The target was the damage-inducible protein DinB from Chitinophagaceae, or possibly one domain of it. Its binding site combined a helical surface with a neighbouring loop rich in aromatic residues.

Target sequence: MKLAQSFATELEYEAAITVKFLERIPMDRFDWTPHEKSMSLGRLANHIGELAGWIPVTLNSDELDFDQFKYTRWDYRDNASLIEAFKASIQNAIQLLLETSNEAFMDLWTLRRGEHITFTLPKAAVIRNNCLNHLYHHRAQLSVYLRLLDIPVPGAYGPSADEKRAG

The binder was a 118-residue nanobody that began as: EVQLVESGGGLVQPGRSLTLSCAASGFKISRPLMGWYRQAPGKQRELVAAILVNLTSEADSVKGRFTISRDNAKNSIYLQMNSLRPEDTALYYCAAYTTIGGEKKFYWGQGTQVTVSS

Every structure and every effect on binding described here was a computational prediction, and none was measured. Numbering runs sequentially along each chain and follows no antibody scheme.

Initially, the nanobody's second binding loop, CDR2, rested on target Val57 and ran alongside the target loop from Gln68 to Thr72. CDR1 reached target Asn60, Asn92 and Glu99, while CDR3 made polar contacts with target Leu59, Asn60, Asp62 and Glu99. Each variant was made from, and compared with, the best nanobody so far, called the template.

## Variant 1: positions 54, 55 and 102

Tyrosine in place of Asn54, methionine in place of Leu55 and histidine in place of Gly102 were predicted to be strongly deleterious. In the template, Asn54 lay against target Tyr71 and hydrogen-bonded to the backbone of target Thr72. Leu55 sat among target Val57, Leu64, Phe69 and Tyr71, while Gly102 hardly reached the target. The variant could not be placed reliably, so its new contacts were unknown and no single edit could be blamed.

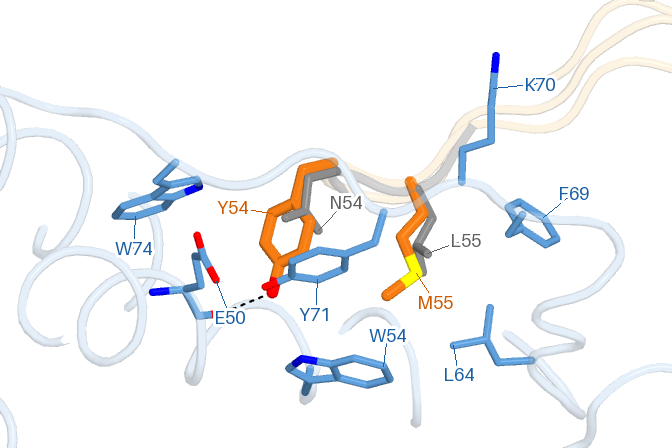
Tyrosine in place of Asn54 and methionine in place of Leu55, with old side chains gray, new ones orange and target residues, including Phe69 and Tyr71, blue. The close-ups each come from a single predicted structure, whose polar contacts are dashed; only those that persist from model to model count as bonds in the text.

## Variant 2: positions 55 and 100

With serine in place of both Leu55 and Ile100, predicted affinity fell sharply. No dependable binding arrangement emerged. Ile100 had only grazed target Glu99, so removing leucine from the target's hydrophobic patch was the likelier cause, although the edits were not separated.

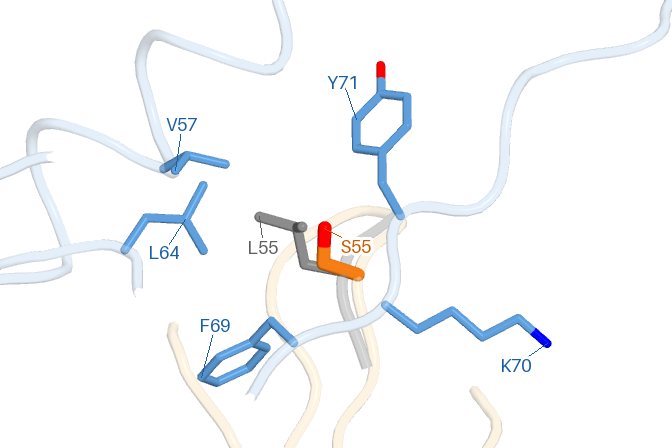
Serine in place of Leu55, overlaid on the template's pose beside target Val57, Leu64, Phe69 and Tyr71.

## Variant 3: position 99

Isoleucine in place of Thr99 made computed binding go down. The threonine had hydrogen-bonded to target Asn60 and the backbone of target Leu59, whereas isoleucine simply leaned on target Ser61. Both side chains are branched, but isoleucine has no hydroxyl, which probably made it a poorer match for this polar edge.

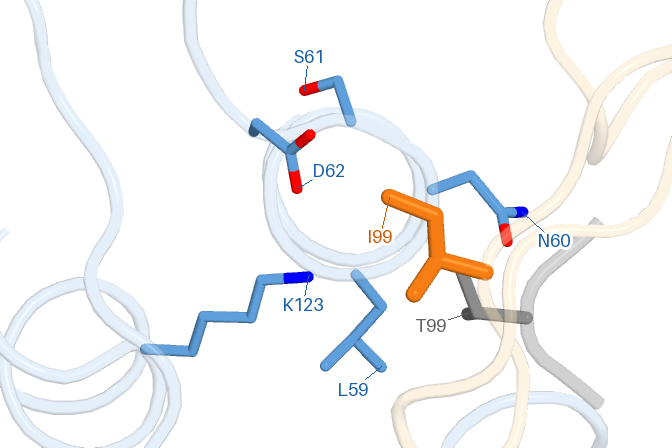
Isoleucine in place of Thr99, near target Leu59, Asn60 and Ser61.

## Variant 4: positions 52, 54 and 98

Isoleucine in place of Leu52, with leucine in place of both Asn54 and Thr98, lowered predicted affinity greatly. Leu52 had touched target Val57, Asn54 had bonded to target Thr72, and Thr98 had barely met target Asn60. The new complex was too uncertain to show which change mattered.

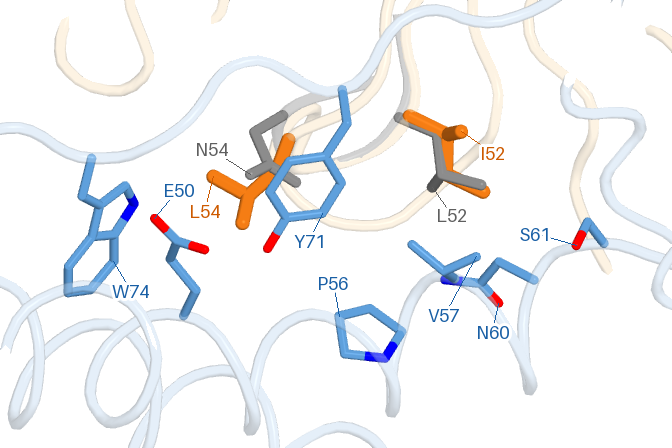
Leucine in place of Asn54 and isoleucine in place of Leu52, with target Val57, Asn60, Tyr71 and Trp74.

## Variant 5: positions 30, 52 and 54

This variant put glycine in place of both Ser30 and Asn54, and valine in place of Leu52, and computed binding went down steeply. Its position on the target was unresolved. All three edits trimmed residues that had made contacts, including Ser30 with its hydrogen bond to target Asn92, and the glycines may also have loosened the loops.

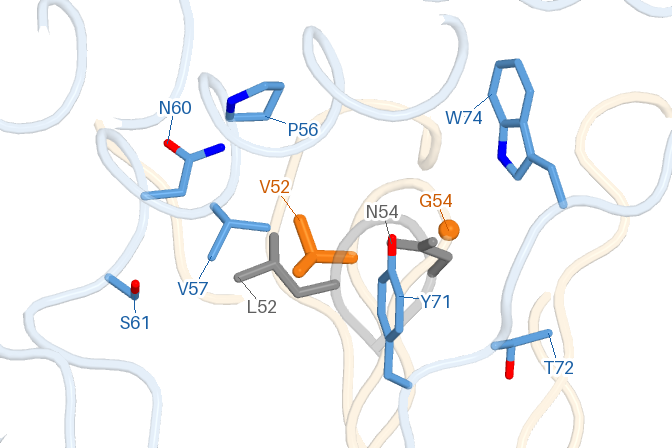
Glycine in place of Asn54 and valine in place of Leu52, with target Val57, Tyr71 and Thr72.

## Variant 6: position 104

Arginine in place of Lys104 was predicted to be deleterious. It kept the salt bridge to target Asp62 and added a hydrogen bond to the backbone of target Leu59, but brought its positive charge near target Lys123. Binder Thr99 also lost a hydrogen bond to target Asn60. Charge repulsion may have outweighed the added bond.

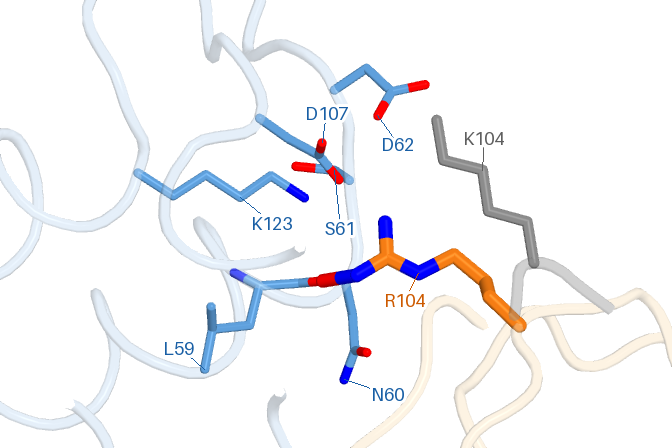
Arginine in place of Lys104, near target Leu59, Asp62 and Lys123.

## Variant 7: leucine at position 54

With leucine in place of Asn54 as the only edit, predicted affinity fell. Leucine contacted target Glu50, Tyr71 and Trp74 and preserved the backbone pairing with target Thr72. However, it could not reproduce asparagine's side-chain hydrogen bond to that backbone, and binder Thr99 lost a bond to target Asn60. The wider packing apparently did not repay the loss of the amide.

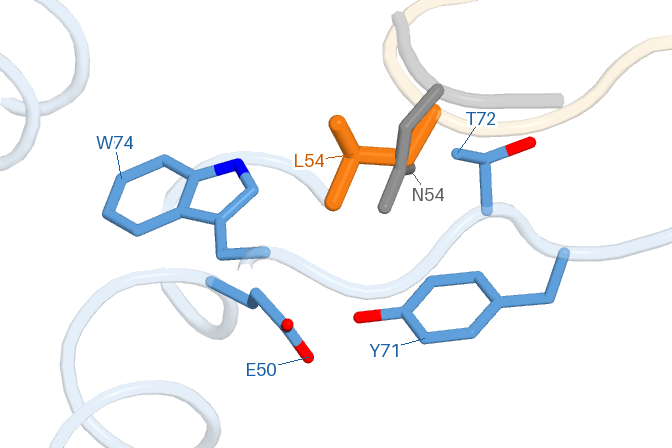
Leucine in place of Asn54, among target Glu50, Tyr71, Thr72 and Trp74.

## Variant 8: glycine at position 54

Glycine in place of Asn54 caused a large drop in computed binding and left no trustworthy complex. Removing the side chain presumably sacrificed its hold on target Tyr71 and Thr72 while making CDR2 more flexible. This edit alone could have accounted for the result of variant 5. The starting design remained the template.

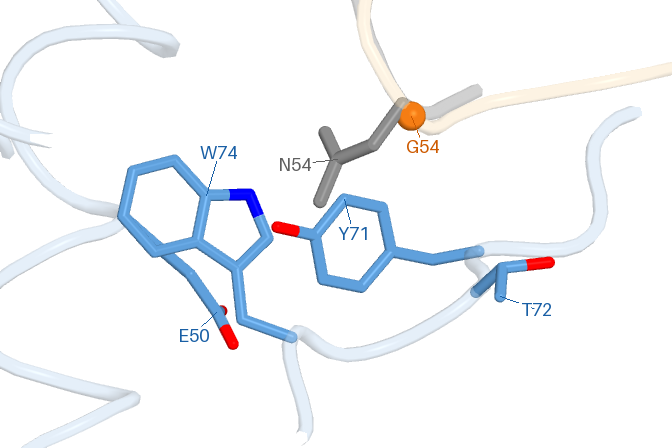
Glycine in place of Asn54, beside target Tyr71, Thr72 and Trp74.

## Variant 9: positions 31 and 54

Threonine in place of Arg31 and glutamine in place of Asn54 were predicted to be beneficial, and both entered the template. Thr31 gave up arginine's salt bridge to target Glu99, but kept the contacts with target Asn60 and Asn92 and added target Pro56. Gln54 retained the bonds to target Thr72 while packing against and hydrogen-bonding to target Tyr71 and Trp74.

A longer amide plausibly offered both reach and polarity, although neither edit was tested alone. Elsewhere, binder Lys104 traded its salt bridge for a bond to the backbone of target Leu59. Binder Thr99 again lost a bond to target Asn60, so that loss did not rule out an improvement.

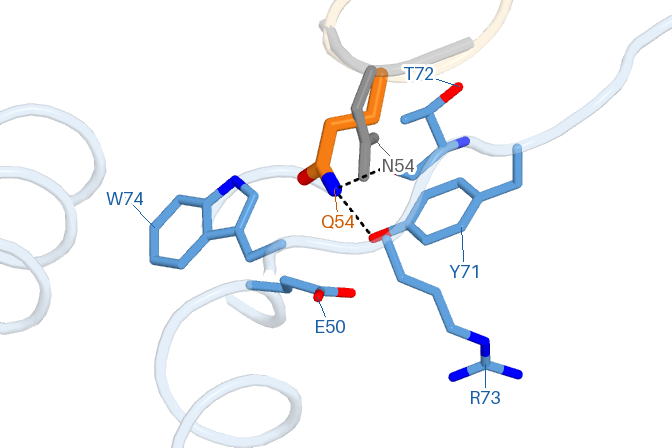
Glutamine in place of Asn54, with target Tyr71, Thr72 and Trp74.

## Variant 10: position 55

Tyrosine in place of Leu55 raised predicted affinity and was carried forward. The ring kept leucine's contacts with target Val57, Leu64, Phe69 and Tyr71, and exchanged target Trp54 for Phe66. Binder Gln54 lost its hydrogen bonds to target Tyr71 and Trp74, as did binder Ser57 to target Gln68. Better filling of the hydrophobic patch seemed to matter more than those bonds.

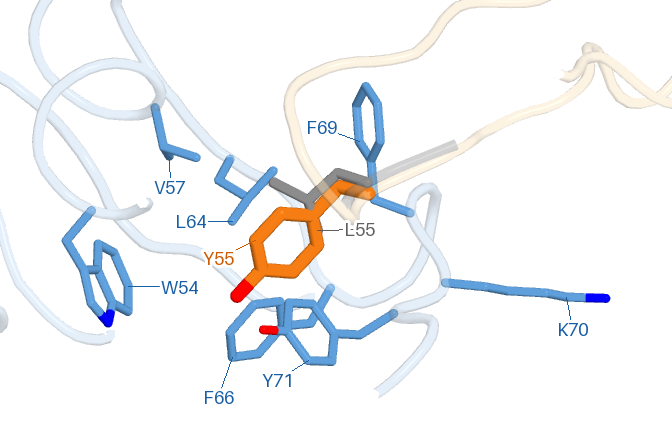
Tyrosine in place of Leu55, among target Val57, Leu64, Phe66, Phe69 and Tyr71.

## Variant 11: positions 53 and 57

Serine in place of Val53 and glutamine in place of Ser57 sent computed binding far down. Val53 had rested on target Pro56 and Val57, whereas serine only brushed the helix. Gln57 stayed against target Phe69 and gained packing and a hydrogen bond with target Gln68. The lost hydrophobic contact was the more evident cost, though either edit could have contributed.

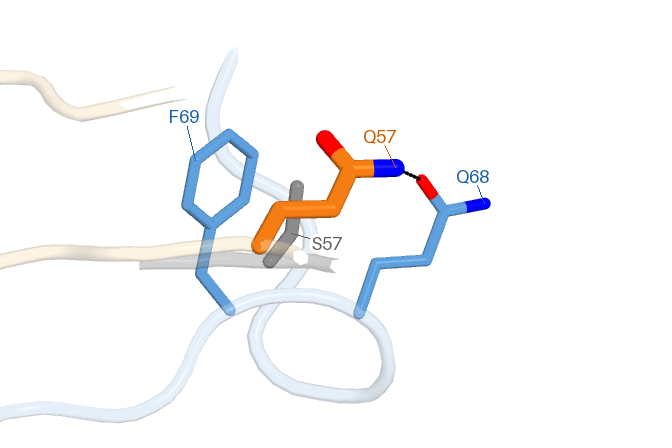
Glutamine in place of Ser57, next to target Gln68 and Phe69.

## Variant 12: positions 31 and 54

With methionine in place of Thr31 and tyrosine in place of Gln54, predicted affinity fell a long way. Met31 added a contact with target Leu96, Tyr54 added one with target Glu50, and binder Ser57 regained its bond to target Gln68. Tyrosine, however, lacked the side-chain hydrogen bond to the backbone of target Thr72. That loss, or the extra bulk at either position, may have been responsible.

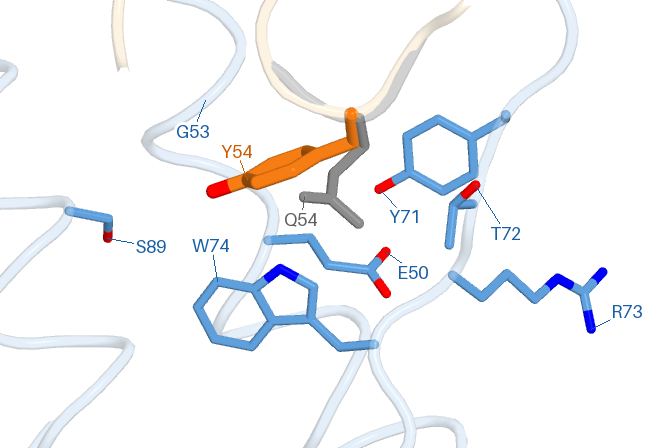
Tyrosine in place of Gln54, near target Glu50, Tyr71, Thr72 and Trp74.

## Variant 13: positions 52, 55 and 98

Isoleucine in place of Leu52, phenylalanine in place of Tyr55 and arginine in place of Thr98 made computed binding go up, giving a new template. Ile52 touched target Asn60 as well as Val57. Phe55 kept all of tyrosine's partners and recovered target Trp54, while Arg98, like threonine, scarcely met target Asn60. Binder Thr99 regained hydrogen bonds to target Leu59 and Asn60. A closer hydrophobic fit was a reasonable explanation, but the gain belonged to the three edits together.

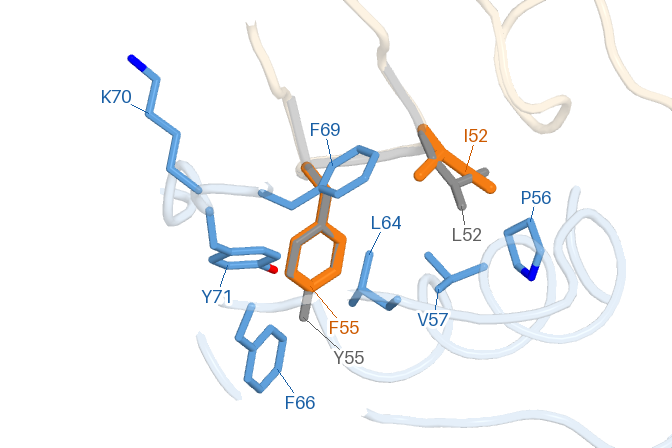
Phenylalanine in place of Tyr55 and isoleucine in place of Leu52, with target Val57, Leu64, Phe66, Phe69 and Tyr71.

## Variant 14: positions 31, 33 and 101

Aspartate in place of both Thr31 and Gly101, with phenylalanine in place of Leu33, was predicted to be deleterious. Asp31 swapped packing on target Asn92 for a hydrogen bond, and Phe33 reached target Ser61 and Phe69 where leucine had made little contact. Gly101 had skimmed target Glu99, whereas Asp101 bonded through its backbone to target Asp62 and sat near the like charge of target Asp107.

Binder Ser57 and Arg98 gained contacts, but Thr99 lost its hydrogen bonds and Lys104 its salt bridge to target Asp62, which the template had recovered. Repulsion and a disturbed CDR3 may have outweighed the gains.

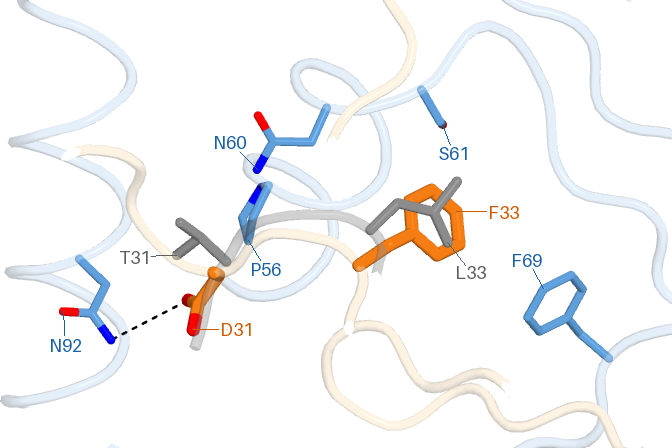
Aspartate in place of Thr31 and phenylalanine in place of Leu33, with target Pro56, Ser61, Phe69 and Asn92.

## Variant 15: positions 31, 54 and 57

Glutamine in place of Thr31, serine in place of Gln54 and valine in place of Ser57 cut predicted affinity severely. In the template, Thr31 had packed against target Pro56 and Asn92, Gln54 against target Tyr71 and Trp74, and Ser57 against target Gln68 and Phe69. Serine may have been too short to stand in for glutamine, but without a reliable complex the cause stayed open.

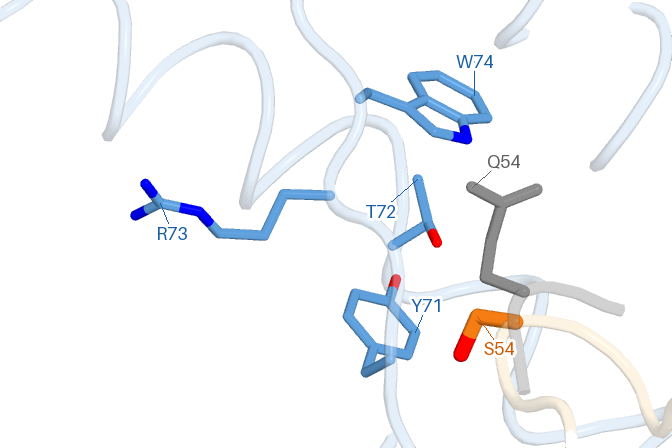
Serine in place of Gln54, overlaid on the template's pose beside target Tyr71, Thr72 and Trp74.

## What the predictions favored

The best design was variant 13, whose predicted binding was far better than that of the starting nanobody. It carried five new residues: Thr31, Ile52, Gln54, Phe55 and Arg98.

Final sequence: EVQLVESGGGLVQPGRSLTLSCAASGFKISTPLMGWYRQAPGKQRELVAAIIVQFTSEADSVKGRFTISRDNAKNSIYLQMNSLRPEDTALYYCAAYRTIGGEKKFYWGQGTQVTVSS

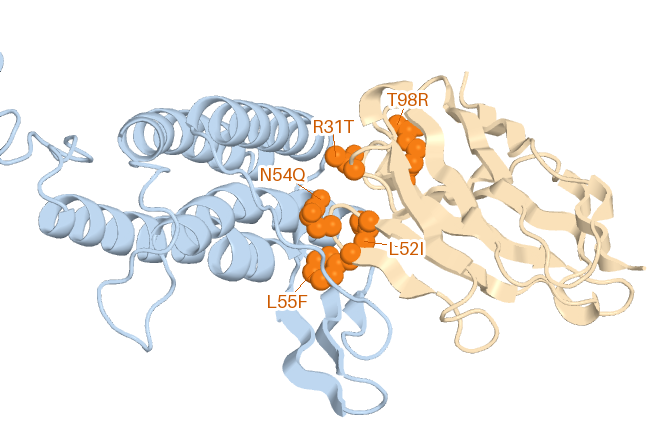
The whole final complex, with the target pale blue, the binder pale orange and side chains that differ from the start as orange spheres.

CDR2 carried most of the modelled interface. At binder position 55, the predictions favored an aromatic ring in the patch formed by target Trp54, Val57, Leu64, Phe66, Phe69 and Tyr71. At binder position 54 they favored an amide able to hydrogen-bond to the backbone of target Thr72, beside the backbone pairing of binder Thr56 with target Lys70. Branched hydrophobic residues at binder positions 52 and 53 covered the helix around target Val57.

Around that core, the favored binder had threonine at 31 against target Pro56 and Asn92, threonine at 99 bonding to target Leu59 and Asn60, and lysine at 104 paired with target Asp62. The predictions argued against glycine or leucine at binder position 54, isoleucine at 99 and arginine at 104. Less directly, because the edits came in combinations, they also disfavored serine at 53, 54 or 55, tyrosine at 54, and a negative charge near target Asp107.